Designing a minibinder against an HK97 gp10 family phage protein

The target is a phage protein of the HK97 gp10 family from Ruminococcus.

Target sequence: MKSVEIDVSKLAKQVADDLKEYSEETAKIVDGCIDEVADQCVEKLKTTSPRRTGKYAESWKAETVYAKSGNKRVIVRNKKYYYLTHLLEYGHAKKGGKGRVKAFVHIKPVEEYAQKALPELIETRLKK

Starting binder sequence: MSLKKKLKKFFKKEFPDGDSPEDAGLDPVDVVQSEEGRKALKKAGKKNYKKFLKKAEKILKEE

Predicted structure:
């Protein structure tokens, strides 16, 4: 079972594939947009996440997995509670057919925001 | 001591920073007893995963 994360660079790849020219200068602009949207995702996740102690909601982090010109990968993940993200987002079964723990959807809306925000930001920055 | 309290102690011991399913509003008993929860814990507790699950299962059997 994999933790639920937001791969901001994967979202950017869809936009980048639509560009007719992908120069080194364009790649730097896209990389900057990835960082900005990733930071926005972290802040939004702090507000959308379930809270009991607040520790889960405060544990979101944008991590740069690798960075090369035109090939940067940034993941937004929950550092301390990565093992709970799937159980929370989708819910999980209870023992012995006693029903399910209800899903607490909090990651999907932020990913959907990023899907819209990232192309808009890239377009703005490329227009100058 | 209740099953929930016993599991909370074992989570606190396995995750020294006090990380627990309860921090996000999940019941530790439900997590340990679910197939999905056990798979998630397996990935989280790489060094001591097998020992952790055996102890949790033993606590669950004593109920």
């Amino acid at each position: 079972m994999k933790s639920v994360e937001i791969d901001v660079s994967k979202l950017a790849k869809q936009v980048a594939d639509d560009l007719k020219e992908y120069s080194e200068e364009t790649a730097k602009i896209v990389d900057g947009c990835i960082d900005e949207v990733a930071d926005q995702c972290v802040e939004k996740l702090k507000t959308t996440s379930p809270r009991r102690t607040g520790k889960y909601a405060e544990s979101w982090k944008a991590e740069t997995v690798y960075a090369k010109s035109g090939n940067k990968r940034v993941i937004v993940r929950n550092k301390k509670y990565y093992y709970l993200t799937h159980l929370l987002e989708y819910g999980h079964a209870k023992k012995g057919g006693k029903g399910r723990v209800k899903a607490f959807v909090h990651i999907k809306p932020v990913e959907e925001y990023a899907q819209k925000a990232l192309p808009e930001l890239i377009e703005t920055r490329l227009k100058k | 001591m209740s099953l929930k309290k016993k599991l909370k102690k074992f989570f606190k011991k396995e995750f020294p920073d006090g990380d627990s399913p309860e921090d996000a509003g999940l019941d530790p008993v439900d997590v340990v007893q679910s197939e999905e929860g056990r798979k998630a814990l397996k990935k989280a507790g790489k060094k001591n995963y097998k020992k952790f699950l055996k102890k949790a299962e033993k606590i669950l059997k004593e109920e």

Nothing here was measured in the laboratory: structures and binding effects alike are computed predictions.

Problem. In the starting binder, Ser20 grazes target Tyr81, Tyr83 and Leu84, while Asp23 hydrogen-bonds to target Thr53 and Tyr81 and rests against Lys55. What do the edits S20G and D23E do?

Solution. Predicted affinity is about the same, so the starting design remains the current lead. Gly20 grazes the same residues. Glu23 gains a salt bridge to target Arg52 but loses the Tyr81 hydrogen bond. Binder Asp19 also pairs with target Lys55, while binder Ala44 loses its backbone bond to target Tyr82, so gains and losses may cancel.

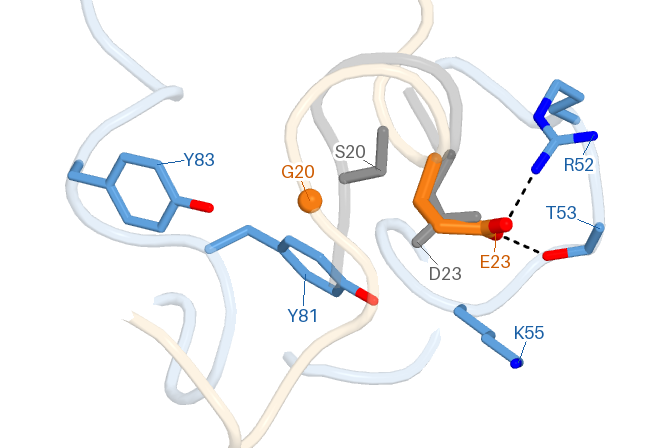
S20G and D23E near target Arg52, Thr53, Lys55 and Tyr81, with old side chains gray, new ones orange and target residues blue. The close-ups each come from a single predicted structure, whose polar contacts are dashed; only those that persist from model to model count as bonds in the text.

Problem. In the binder's third helix, Lys43 hydrogen-bonds to the backbone of target Met1, and Ala44 touches target Tyr83 while its backbone bonds to Tyr82. How do K43F and A44R fare?

Solution. The calculation favors this variant, which becomes the current lead. Both hydrogen bonds go, but Phe43 lies against target Lys2, Ser3, Tyr82 and Tyr83, and Arg44 against Tyr83. The backbone of binder residues 17 to 19 gains bonds to target Lys80, Tyr81 and Tyr83. An aromatic ring plausibly suits the tyrosines, though either edit could be responsible.

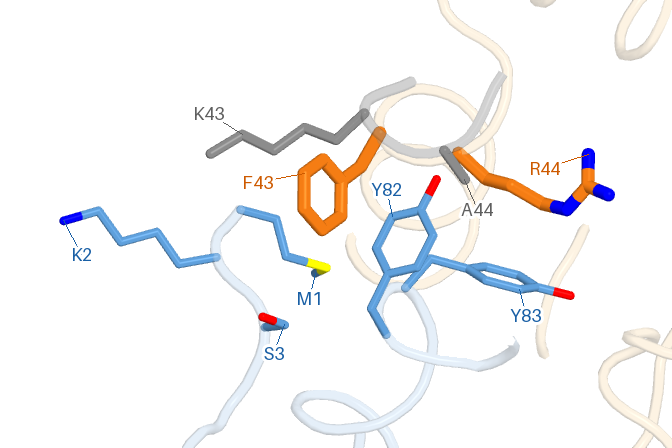
K43F and A44R beside target Met1, Lys2, Ser3, Tyr82 and Tyr83.

Problem. Binder Glu36 touches target His92, bonds to the Ala93 backbone and forms a salt bridge with Arg100. Binder Ala40 sits against target Met1, Tyr83 and Leu87. What follows from E36K with A40L?

Solution. Predicted affinity is far lower, and the binder cannot be placed reliably. Lysine may repel target Arg100, leucine may crowd a site that fits alanine, or both.

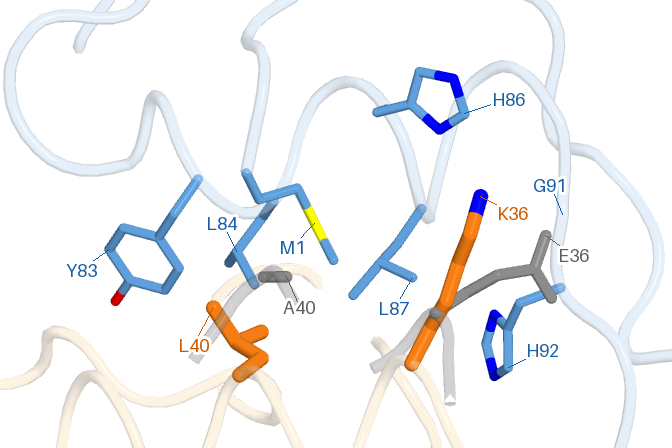
E36K and A40L with target Met1, Tyr83, Leu87 and His92.

Problem. Ala56, in the binder's fourth helix, has no consistent contact with the target. What does A56L do?

Solution. It is predicted to improve binding and joins the current lead. Leu56 has no consistent target contact either, and binder Asp23 loses its packing against target Thr53. The contacts do not explain the gain, though leucine might steady the binder's fold.

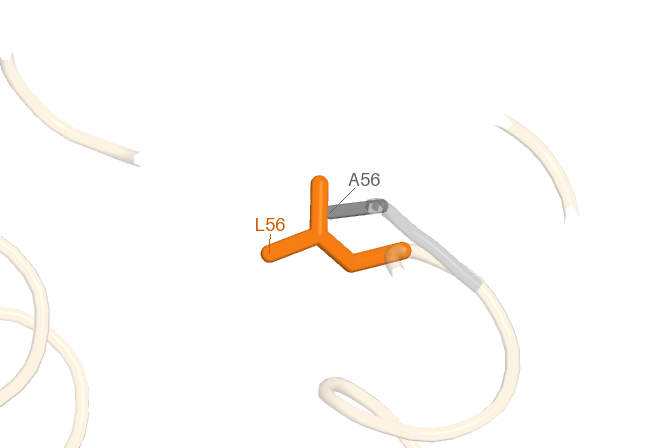
A56L, with no target residue near enough to draw.

Problem. Binder Asp23 now rests against target Tyr81. How does D23E fare alone?

Solution. Predicted affinity hardly changes, and the edit is not kept. Glu23 retains that contact, adding a salt bridge to target Arg52 and a hydrogen bond to Thr53. The cost of shedding water and fixing a longer side chain may offset these bonds.

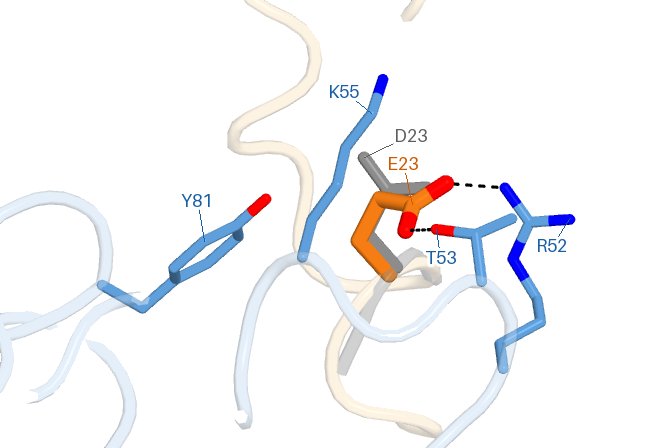
D23E among target Arg52, Thr53, Lys55 and Tyr81.

Problem. Binder Asp17 only brushes target Lys80, and binder Val31 only brushes target His92. What happens with D17T and V31E?

Solution. The pair is strongly disfavored by the calculation, which finds no dependable binding arrangement. The slight original contacts explain little, although a charge near hydrophobic target Leu87 and Val101 could be costly.

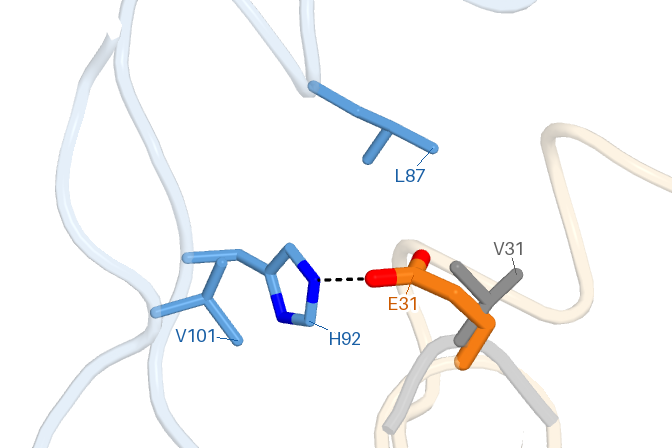
V31E near target Leu87, His92 and Val101.

Problem. Binder Asp19 lies against target Lys80 and Tyr81, its backbone bonded to Tyr83. Binder Leu26 nestles among target Leu84, Leu87 and Leu88. What is the effect of D19W and L26W?

Solution. They are predicted to impair binding severely, leaving the complex's geometry uncertain. Tryptophan may be too bulky for the leucine patch, but the edit at position 19 could also contribute.

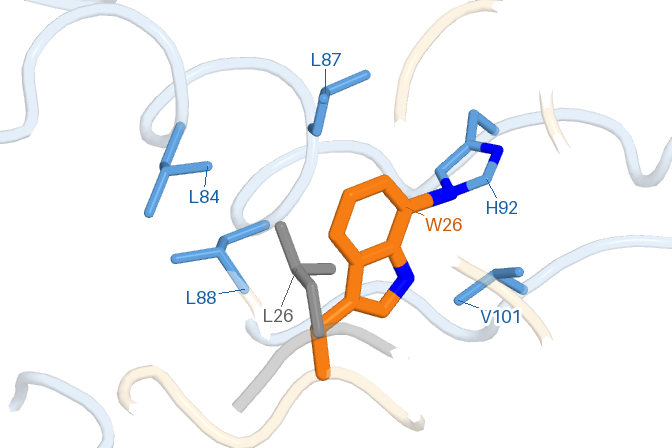
L26W with target Leu84, Leu87 and Leu88.

Problem. The backbone of binder Gly18 hydrogen-bonds to target Tyr81, and neighboring Asp19 meets target Lys80, Tyr81 and Tyr83. What do G18I and D19L do?

Solution. Predicted affinity is much lower. Ile18 has no lasting target contact, while Leu19 keeps target Tyr81 and Tyr83 but loses Lys80. The loop may need glycine's flexibility, or an acidic residue near the target's lysines.

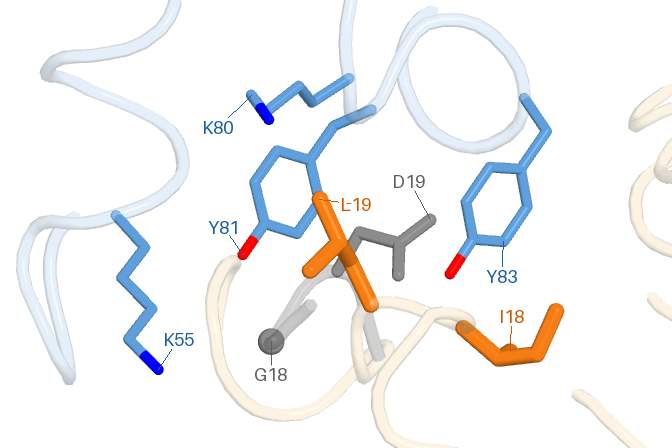
G18I and D19L beside target Lys55, Lys80, Tyr81 and Tyr83.

Problem. Leu41, in the binder's third helix, makes only glancing contact with target Tyr83. How does L41Q fare?

Solution. The calculation strongly disfavors it. Gln41 still grazes target Tyr83, and binder Arg44 even gains a hydrogen bond to that tyrosine, so the contacts do not account for the loss. Leucine may help hold the helix against the binder's core.

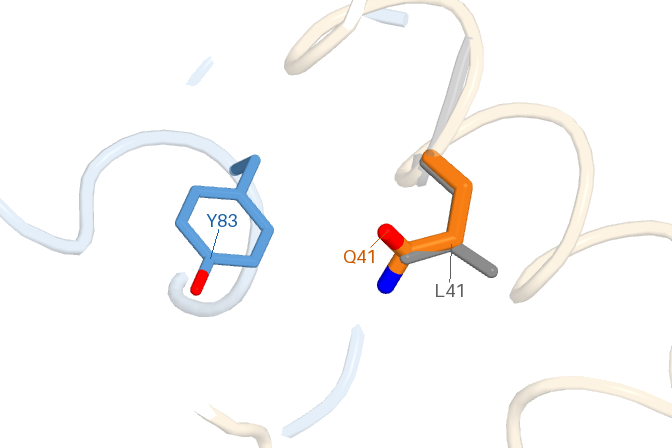
L41Q next to target Tyr83.

Problem. Binder Asp23 touches target Tyr81, and binder Ala40 touches target Met1, Tyr83 and Leu87. What results from D23R with A40L?

Solution. Binding is predicted to be greatly impaired, and no trustworthy placement emerges. Both variants containing A40L fare badly, which suggests crowding without proving it. Arginine near target Arg52 and Lys55 could also be repelled.

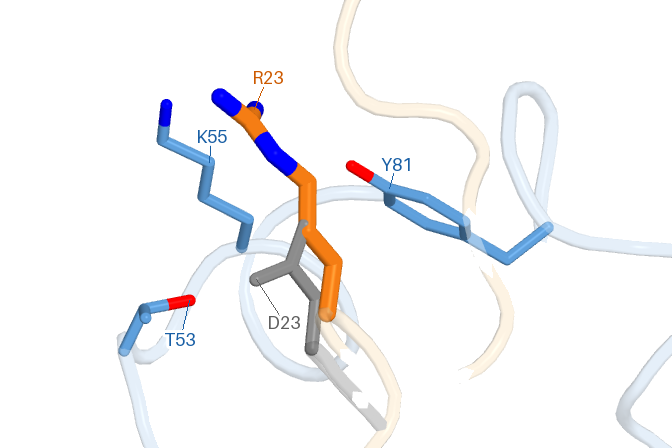
D23R near target Thr53, Lys55 and Tyr81.

Problem. Binder Ser20 skims target Tyr81, Tyr83 and Leu84, and binder Pro21 rests on that same leucine. What do S20T and P21D do?

Solution. This variant has far lower predicted affinity. Thr20 meets target Lys55 and Tyr81, but Asp21 scarcely reaches Leu84. Binder Asp23 gains bonds to the target backbone at residues 52 to 54, while it and binder Asp19 stop packing against target Tyr81. The new polar bonds seem a poor exchange for the lost packing.

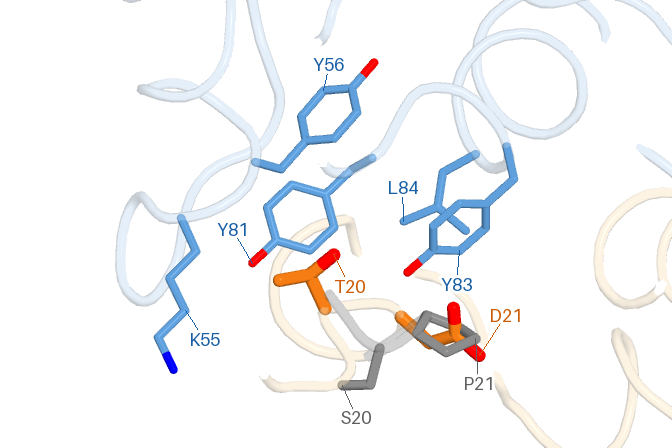
S20T and P21D with target Lys55, Tyr81, Tyr83 and Leu84.

Problem. Binder Leu26 contacts target Leu84, Leu87 and Leu88, and binder Phe43 contacts target Met1, Lys2, Tyr82 and Tyr83. How do L26F and F43V fare?

Solution. They are heavily disfavored by the calculation. Phe26 meets the same leucines, Val43 loses target Lys2, and binder Asp30 loses target Lys94 and Val101. The larger ring may displace the binder's second helix, or valine may cover the tyrosines less well.

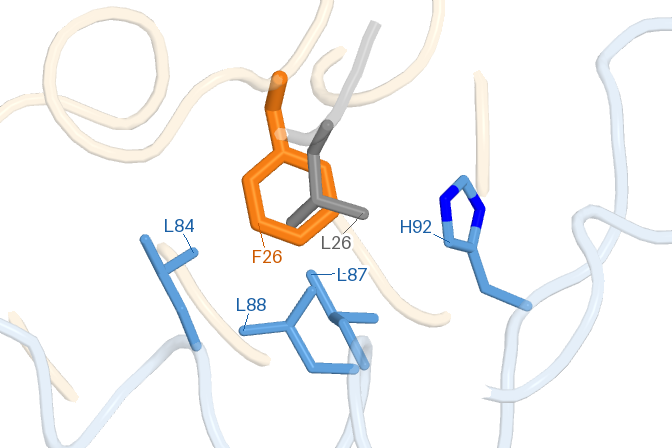
L26F among target Leu84, Leu87, Leu88 and His92.

Problem. Binder Phe15 just reaches target Tyr83, and binder Gly45 has no regular target contact. What follows from F15M and G45K?

Solution. Predicted affinity is higher, and both edits enter the current lead. Met15 and binder Leu41 now sit against target Tyr83, while Lys45 finds no regular partner. Binder Ser34 trades a hydrogen bond to target His92 for contact with Lys94. Flexible methionine may fit the tyrosine better, and lysine may stabilize the helix more than glycine, but their shares cannot be separated.

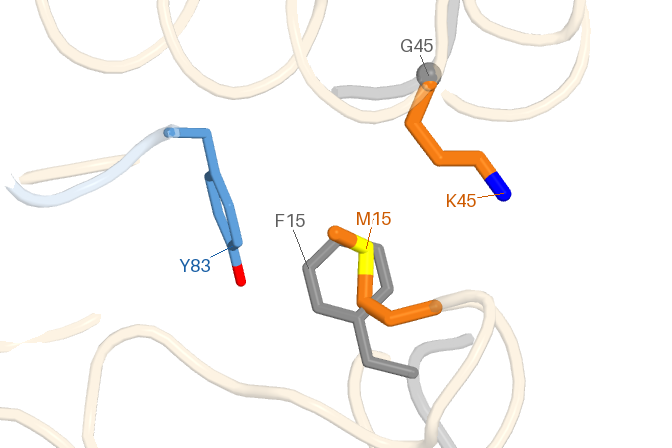
F15M and G45K with target Tyr83.

Problem. Binder Pro21 lies against target Leu84, and binder Ser34 against target Lys94. What happens with P21F and S34Y?

Solution. The edits are predicted to impair binding sharply, with no reliable bound structure. These loop sites may lack room for aromatic rings, or proline's rigidity may be needed.

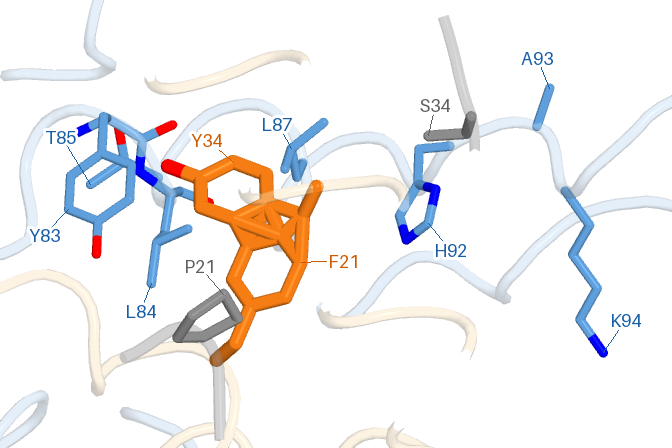
P21F and S34Y laid onto the earlier design's pose, near target Leu84, His92 and Lys94.

Problem. Binder Pro21 touches target Leu84, while binder Glu36 engages target His92, Ala93 and Arg100. What do P21Q and E36Y do?

Solution. Predicted affinity falls steeply, and the binder's position is unresolved. Losing proline's hold on the loop or glutamate's salt bridge could explain it, consistent with the earlier variants at both sites.

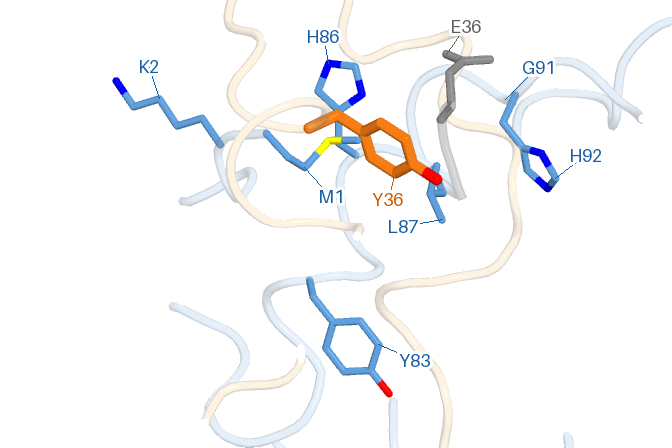
E36Y laid onto the earlier design's pose, near target His86, Leu87 and His92.

Problem. Binder Val31 lightly touches target Leu87 and His92, and binder Gln33 leans on target Lys95. What is the effect of V31L and Q33A?

Solution. The calculation has no clear preference, so the current lead stands. Both new residues keep the old contacts, and shifts elsewhere run both ways. Position 31 seems to tolerate another hydrophobic residue, and glutamine's amide appears dispensable in this pairing.

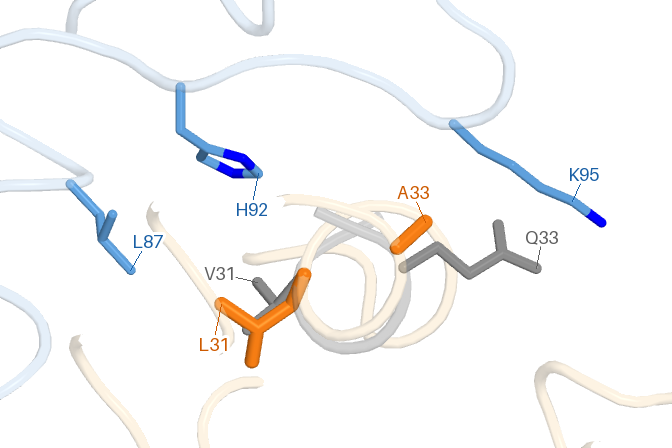
V31L and Q33A beside target Leu87, His92 and Lys95.

Problem. Asp30, in the binder's second helix, rests against target Lys94 and Val101. How does D30I fare?

Solution. It is strongly disfavored by the calculation, and no convincing complex forms. A small acidic side chain probably suits the neighborhood of target Lys94 better than a branched hydrophobic one.

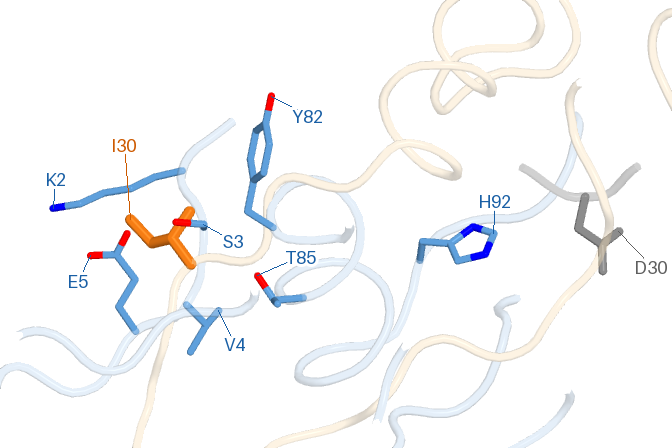
D30I laid onto the earlier design's pose, with target Lys2, Ser3, Tyr82 and His92.

Problem. Binder Glu36 meets target His92, Ala93 and Arg100, while binder Lys46 grazes target Tyr82. What results from E36N and K46L?

Solution. Predicted affinity is far lower, with no well-defined binding geometry. Shorter, neutral asparagine cannot form the salt bridge to target Arg100, a likely cause, although K46L may share the blame.

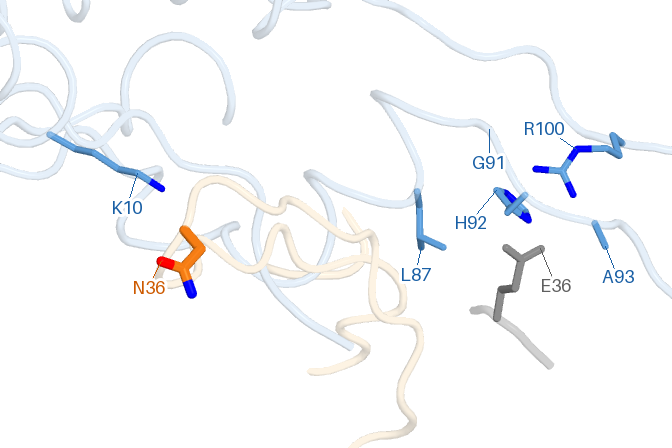
E36N laid onto the earlier design's pose, near target His92, Ala93 and Arg100.

The best design overall carries F15M, K43F, A44R, G45K and A56L. Its predicted affinity is far higher than that of the start, and its interface is modelled with confidence.

Final binder sequence: MSLKKKLKKFFKKEMPDGDSPEDAGLDPVDVVQSEEGRKALKFRKKKNYKKFLKKLEKILKEE

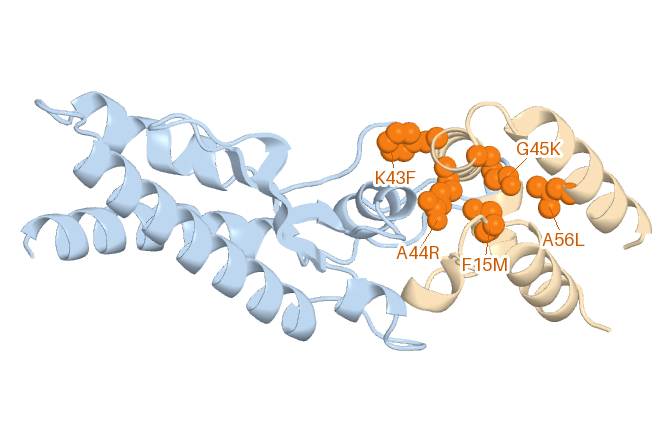
The final complex, with the target pale blue, the binder pale orange and side chains that differ from the start as orange spheres.

The predictions favor a binder that covers the target's leucines and tyrosines with closely fitting side chains. Binder Pro21, Ala24, Leu26 and Ala40 supply small or aliphatic groups for target Leu84, Leu87 and Leu88. Binder Met15, Leu41, Phe43 and Arg44 surround target Tyr83 with hydrophobic, aromatic or long side chains. Leucine is also favored at binder position 56, away from the interface.

Around this center, the predictions favor acidic residues facing the target's basic ones: binder Glu36 at target Arg100, binder Asp30 at target Lys94, and aspartate or glutamate at binder position 23 near target Arg52 and Lys55. The clearest edits to avoid are L41Q and D30I, each strongly disfavored alone. Paired edits argue less directly against replacing binder Asp19, Pro21 or Glu36, enlarging Leu26 or Ala40, or putting a charge at position 31. Extra hydrogen bonds and salt bridges do not by themselves ensure higher predicted affinity.